The target was the DUF7344 domain-containing protein from Halomarina, possibly a single domain of it.

Target sequence: MTHTSNAATSTARDPETLPLSVAYDLVRDSSRREVVRLLSAHPGPWTVSSLATELAATEAEADAAAVVDEDPHTRAAVRLYHCHLPRFADADVVTFDAETGTVAPGEFLPSLLPLV

Starting nanobody (VHH) binder, numbered sequentially along the chain: QVQLVESGGGLVQAGGSLRLSCAASGYTGEPIAMGWFRQAPGKEREGVAAMNLETGGTLYADSVKGRFTISRDKGKNTVYLQMDSLKPEDTATYYCAALEWTPDGDDKLHWGQGTQVTVSS

This is the structural model for those sequences.
């Protein structure tokens, strides 16, 4: 479920654009919308850690009480590494090297930006 | 309870035009995006057009670019799909879809009941 297998299966050949069904799925999460905004404004260089720093700052502003009992950077980094970045990479919205933790804009990042 | 109501479908000859509308109500929050999907018999549902309701940004499937235009009523949760230069391959049931923001951060995707568009040659 962490991969967009249904999108890949349905398009058996290289798509020219990001399918709207995939775009809707990706923008359903507020953290994923923020990642799109960050990468579009500042294409790089990014790592999981540097993205997590930006997401944790945004989450701290929205939920100040959570900061007391948890490490928001670690929480954001785990979600990025295991959930958000693999989903983006499967759709070619980002390039993500899980071994080095490096992240860069992918082919379809501009296609998603109008919906964030 | 969210309700999406499509209207404007019908039978039209190739080269003609139709305008679909979708009115949304019953949101606990405001919708983030609204758009249109379609499903032809024997095919999977595909996205046609979408609009970010906050920014006005739009996205179209390649097969409809230049022929279809998504628009909205300012200040309302209503979107339209103007369909020009219709072709028989545009024949499908057209569904409105809306993405609703939720305080839980797990935003919800809602679907309408669909409206039939049939384009005769």

All structures were computed rather than measured, as was every judgement of whether a change strengthened, weakened or preserved binding.

In trial 1, p.Gly105Gln in the binder's CDR3 was predicted to leave binding about the same. Glutamine added a polar side chain where there had been none, but neither version could be placed reliably on the target, so no contacts could be compared. The starting sequence remained the working design.

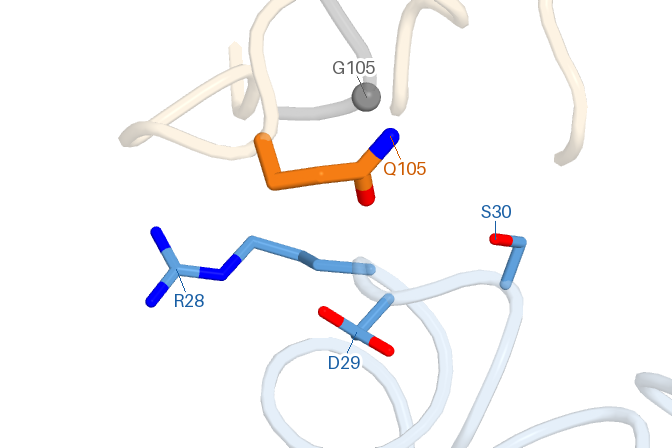
p.Gly105Gln with target Arg28, Asp29 and Ser30, showing the old side chain in gray, the new one in orange and target residues in blue. In every panel, a dashed line is a polar contact in that particular model; only those that persist from model to model count as bonds in the text.

In trial 2, with p.Asp107Tyr present in CDR3, the binder's modelled hold on the target loosened. An aromatic ring replaced a negative charge, but the binding arrangement was uncertain both before and after, leaving the cause open. Aspartate was kept.

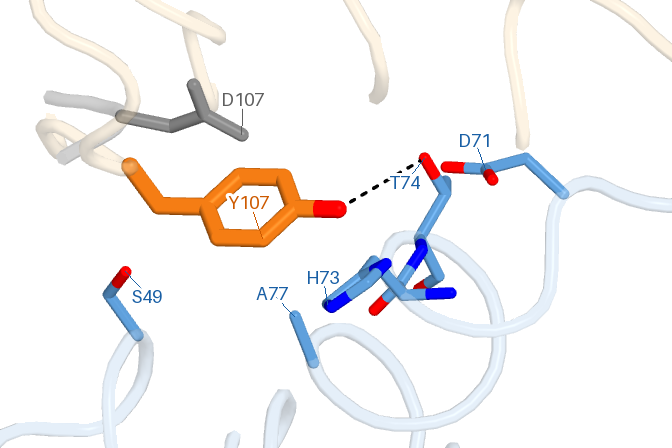
p.Asp107Tyr with target Asp71, His73 and Thr74, the old binder overlaid on the new pose.

Trial 3, p.Ile32Glu in CDR1, was a probable impairment. The change put a carboxylate in place of a branched hydrocarbon. With no dependable model of either complex, the decline could not be traced to a contact, and the change was dropped.

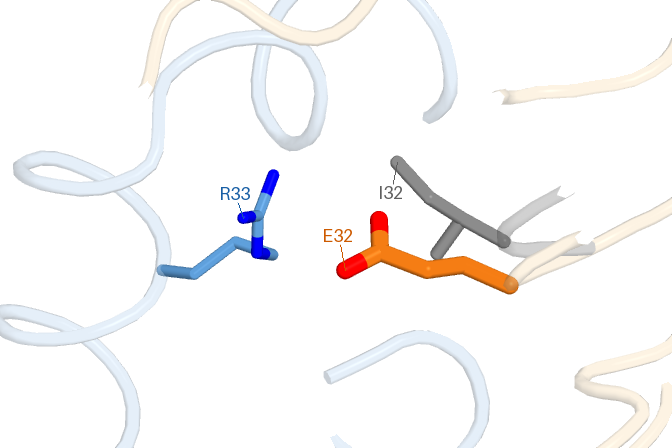
p.Ile32Glu with target Arg33.

In trial 4, after p.Gly57Phe in CDR2, the complex was expected to form less readily. Phenylalanine added bulk and restricted the backbone, although the binder's position remained too uncertain to show whether either mattered. Glycine stayed.

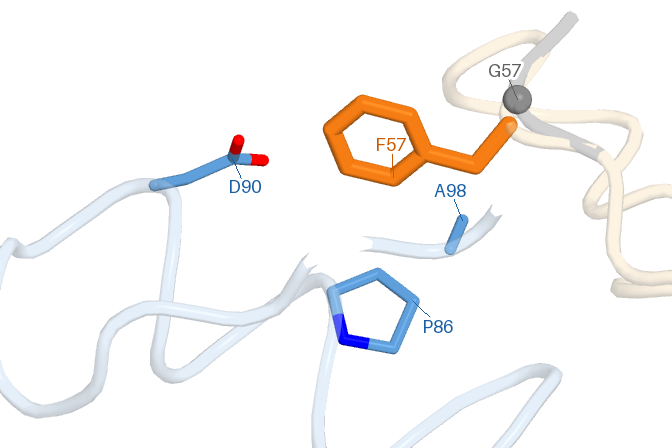
p.Gly57Phe with target Pro86, Asp90 and Ala98, the old binder overlaid on the new pose.

In trial 5, when p.Asn52Pro was put into CDR2, predicted affinity fell. Proline removed both the side-chain amide and the backbone NH, and might have distorted the loop. No trustworthy interface was available to support this, and the change was not retained.

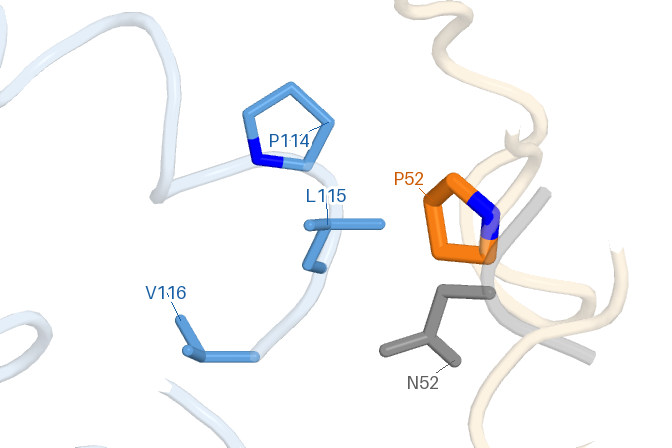
p.Asn52Pro with target Pro114, Leu115 and Val116.

In trial 6, p.Ala50Tyr in CDR2 was predicted to compromise binding. A large phenolic side chain replaced a methyl group and may have needed more room than the site offered, though neither design docked convincingly. Alanine was kept.

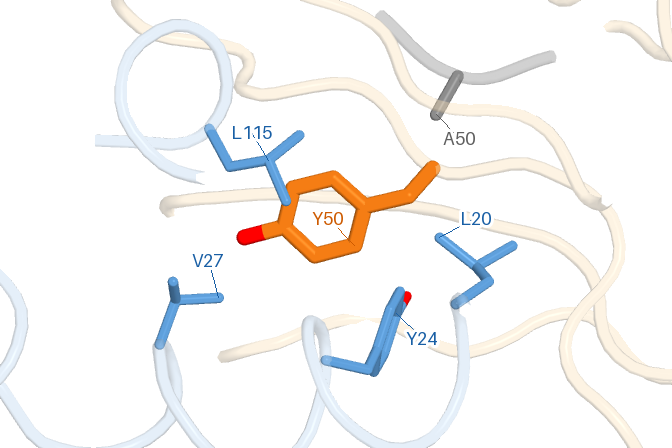
p.Ala50Tyr with target Leu20, Tyr24, Val27 and Leu115.

In trial 7, with p.Gly35Lys in CDR1, the computed hold on the target weakened. A long, positively charged side chain might have been hard to accommodate in place of glycine, but the placement was again unresolved. The change was discarded.

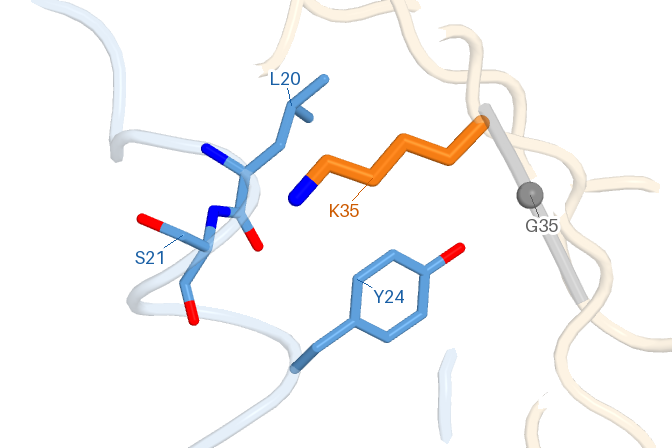
p.Gly35Lys with target Leu20, Ser21 and Tyr24.

Trial 8, p.Asn52Arg in CDR2, was predicted to make little difference. Unlike proline, arginine preserved the backbone NH and could donate hydrogen bonds, which possibly explained why it was tolerated. Contacts still could not be assigned, and asparagine remained.

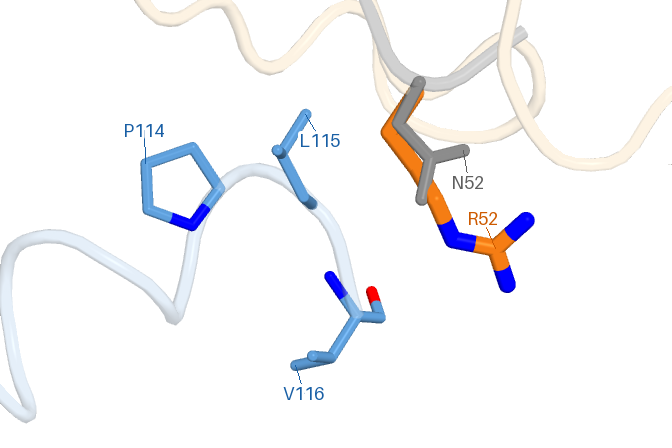
p.Asn52Arg with target Pro114, Leu115 and Val116.

In trial 9, after p.Gly57Tyr in CDR2, the modelled complex formed less readily. Both aromatic replacements had now fared worse than glycine, suggesting a need for small size or backbone freedom, although no reliable pose confirmed it. The working design was still the starting sequence.

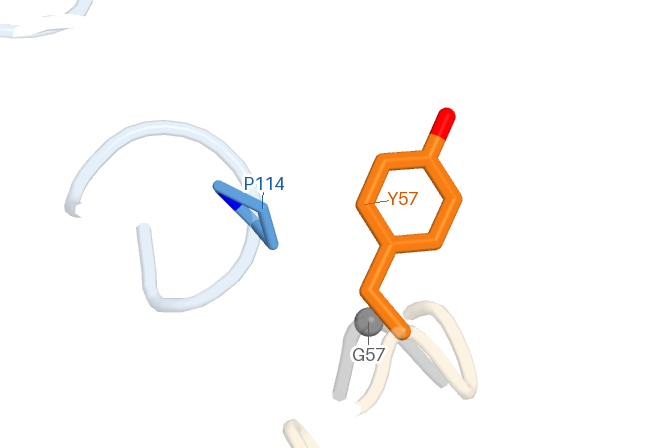
p.Gly57Tyr with target Pro114.

In trial 10, when p.Asp106Glu was introduced into CDR3, predicted affinity rose. The binder now adopted a well-defined position, in which its Glu106 lay against target Arg28 and formed salt bridges with target Arg32 and Arg87. Because the charge was unchanged, the extra methylene group probably supplied the reach needed to engage these arginines. This became the working design.

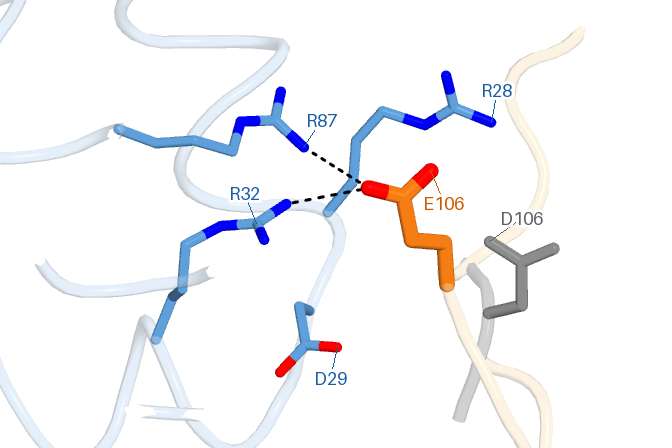
p.Asp106Glu with target Arg28, Asp29, Arg32 and Arg87.

In trial 11, p.Ala97Phe in CDR3 was predicted to compromise binding severely. Binder Ala97 had made a hydrogen bond to target Tyr24 through its backbone; with phenylalanine, the binder no longer had a credible pose. The ring may have crowded the space around that tyrosine or disturbed the base of the loop. The change was rejected.

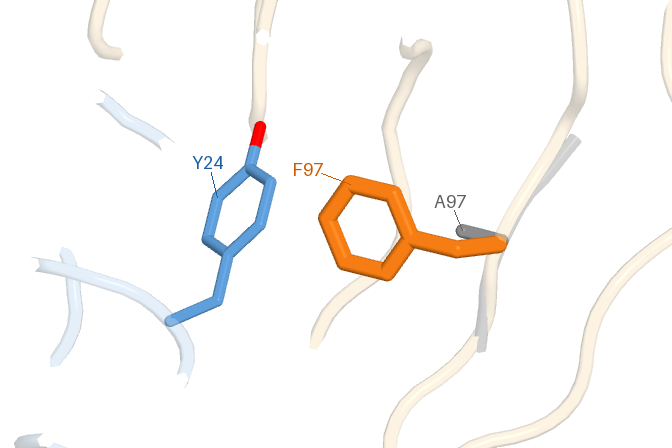
p.Ala97Phe with target Tyr24.

In trial 12, with p.Ala33Ile in CDR1, the binder's predicted hold tightened. Alanine had only grazed target Tyr24, whereas isoleucine packed against target Tyr24, Val27 and Leu115. Filling this hydrophobic patch apparently outweighed the loss of two contacts, binder Asp62 with target Thr17 and binder Leu99 with target Tyr24. The change joined Glu106 in the working design.

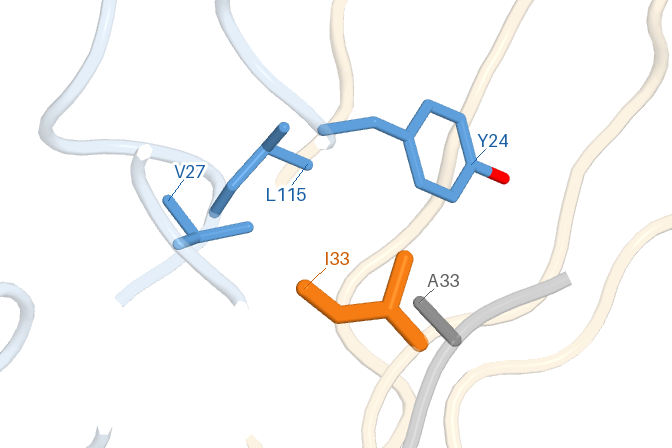
p.Ala33Ile with target Tyr24, Val27 and Leu115.

Trial 13, p.Gly35Thr in CDR1, was a large predicted impairment. Threonine rested against target Tyr24 but lost the backbone hydrogen bond that glycine had made to it. Binder Asp62 regained target Thr17, while binder Phe37 lost target Ser21 and binder Ala50 lost target Leu20 and Tyr24. Together with the lysine result, this suggested that a side chain here wedged the surfaces apart. Glycine was retained.

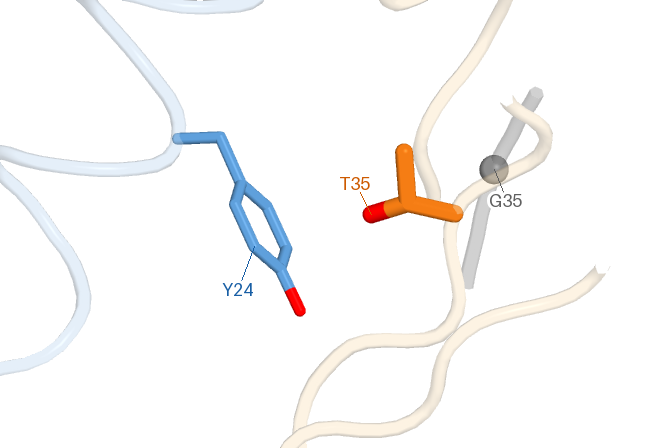
p.Gly35Thr with target Tyr24.

In trial 14, after p.Leu109Glu in CDR3, the complex was expected to form more readily. Leucine had lain against target Tyr24; glutamate instead packed along target Arg28 and formed a salt bridge with it. Target Tyr24 gained packing from binder Ala97 and Leu99 and a hydrogen bond from the backbone of binder Ala98, while losing its bond to binder Gly35. Binder Ala50 lost contact with target Leu20 and Tyr24. The new charge pair and the resettling around the tyrosine could both have contributed, and the change was carried forward.

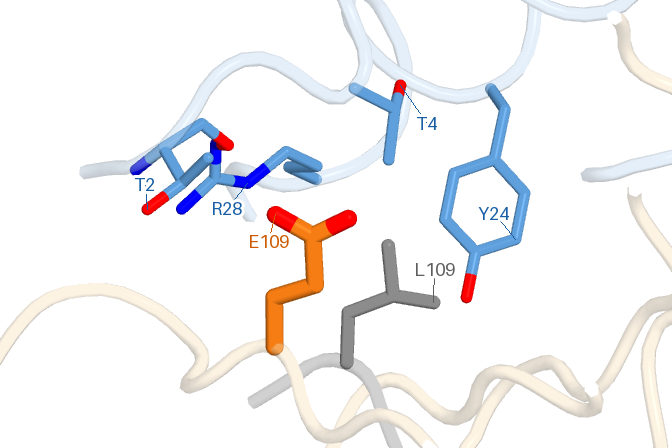
p.Leu109Glu with target Thr2, Thr4, Tyr24 and Arg28.

In trial 15, when p.Thr102Val was put into CDR3, computed affinity rose. Neither residue touched the target consistently, and the only difference elsewhere was that binder Ala97 stopped packing against target Tyr24. The contacts therefore did not explain the gain, although exchanging a hydroxyl for a methyl might have influenced the loop's shape. Valine entered the working design.

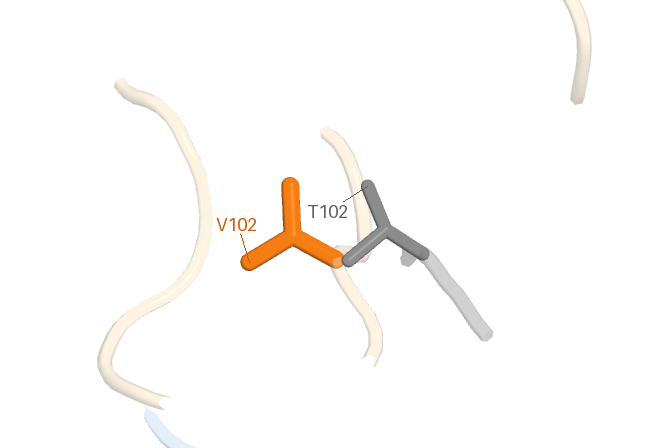
p.Thr102Val, with no target residue near enough to be drawn.

In trial 16, p.Ile32Thr in CDR1 left predicted binding essentially untouched. The smaller threonine merely brushed target Arg33, against which isoleucine had packed, while binder Glu106 gained packing on target Arg28. Close packing at position 32 thus seemed dispensable, although the earlier glutamate result showed that not every polar residue would serve. Isoleucine was kept.

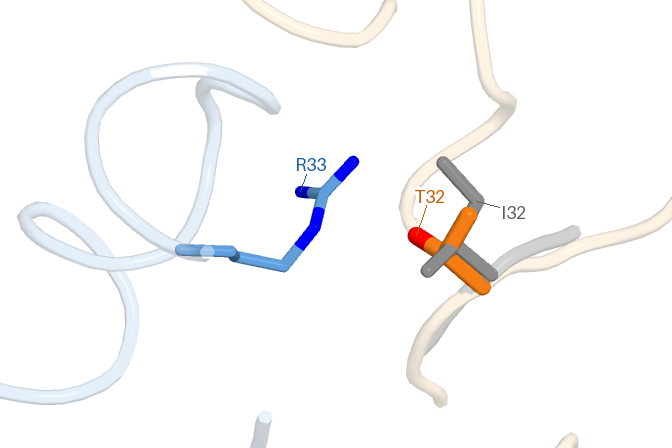
p.Ile32Thr with target Arg33.

In trial 17, with p.Leu59Trp in CDR2, the modelled hold loosened markedly. Tryptophan contacted target Leu20 and Leu115, as leucine had. New contacts linked binder Ile33 to target Leu115 and binder Phe37 to target Leu20, and binder Asn52 hydrogen-bonded to the backbone of target Val116. However, binder Ala50 lost target Leu115, binder Ala98 lost its backbone bond to target Tyr24, and binder Glu106 lost its salt bridge with target Arg28. The larger ring probably shifted the binder at the expense of these CDR3 interactions. Leucine stayed.

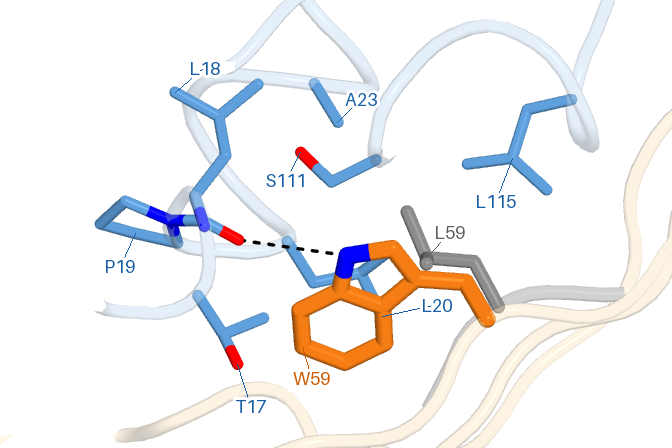
p.Leu59Trp with target residues including Leu20, Ala23, Ser111 and Leu115.

Trial 18, p.Pro31Leu in CDR1, was neutral in the predictions. Neither side chain had a lasting contact with the target, consistent with a position outside the interface where proline's rigidity mattered little. The working design was left as it was.

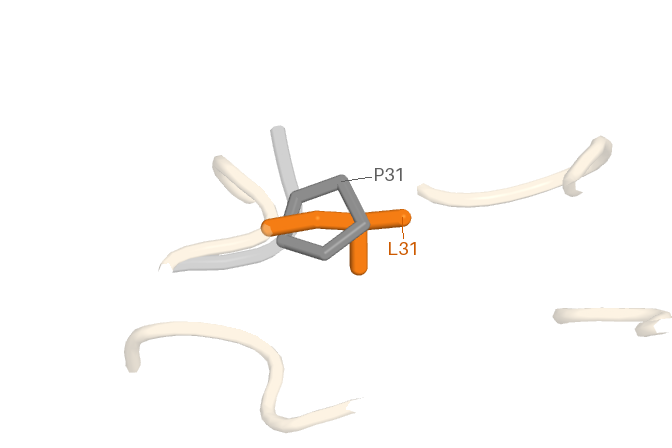
p.Pro31Leu, with no target residue near enough to be drawn.

In trial 19, after p.Gly105Ile in CDR3, the complex was predicted to form less readily. Glycine had lightly touched target Asp29 and Arg79, whereas isoleucine made no persistent contact. Binder Ile32 also lost target Arg33, and binder Ala98 and Leu99 lost their hydrogen bond and packing, respectively, with target Tyr24. Branching next to the backbone may have strained the loop; unbranched glutamine had been tolerated, albeit in a design without a settled pose. The change was not adopted.

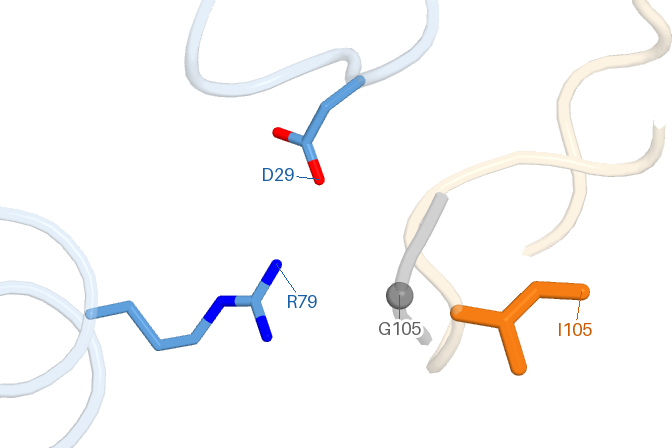
p.Gly105Ile with target Asp29 and Arg79.

The best design overall carried p.Ala33Ile + p.Thr102Val + p.Asp106Glu + p.Leu109Glu. It was predicted to bind far better than the starting nanobody, and its interface was modelled with confidence.

Final sequence: QVQLVESGGGLVQAGGSLRLSCAASGYTGEPIIMGWFRQAPGKEREGVAAMNLETGGTLYADSVKGRFTISRDKGKNTVYLQMDSLKPEDTATYYCAALEWVPDGEDKEHWGQGTQVTVSS

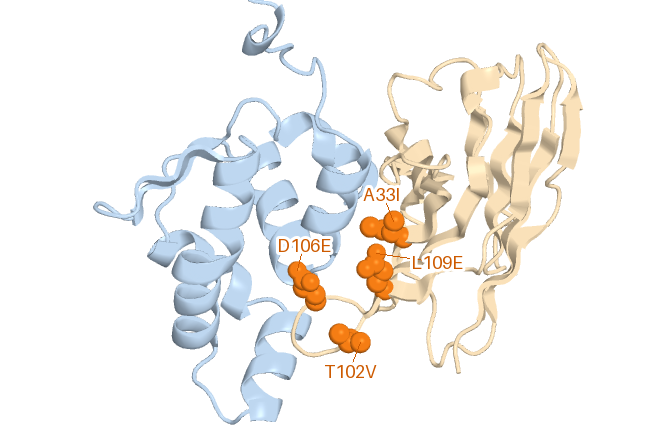
The whole final complex, with the target in pale blue, the binder in pale orange and the side chains that differ from the start as orange spheres.

On this target, the predictions favored acidic CDR3 side chains facing a cluster of arginines. Binder Glu106 paired with target Arg28, Arg32 and Arg87, and binder Glu109 with target Arg28; at position 106, glutamate was preferred to the shorter aspartate. Binder Asp104 paired with target Arg75, while binder Asp107 paired with target Arg33 and hydrogen-bonded through its backbone to target Arg28.

The neighboring hydrophobic surface favored closely fitting nonpolar residues. Binder Ile33 covered target Tyr24 and Val27, framework Phe37 met target Ser21 and Tyr24, and binder Ala50 and Leu59 lay against target Leu20 and Leu115. Binder Leu99 packed on target Tyr24 and Arg28. Hydrogen bonds completed the interface, from the binder's Ala98 backbone to target Tyr24, its Asn52 to the backbone of target Leu115, and its Asp62 to target Thr17. Valine was favored at binder position 102 for reasons the contacts did not reveal.

The predictions argued most strongly against added bulk at binder positions 35, 59 and 97, and also against isoleucine at 105. With less structural support, they disfavored aromatic residues at binder positions 50, 57 and 107, proline at 52 and glutamate at 32. Extra size was favored where it appeared to fill a gap or reach a charge, and disfavored where it appeared to dislodge existing contacts around target Tyr24 and Arg28.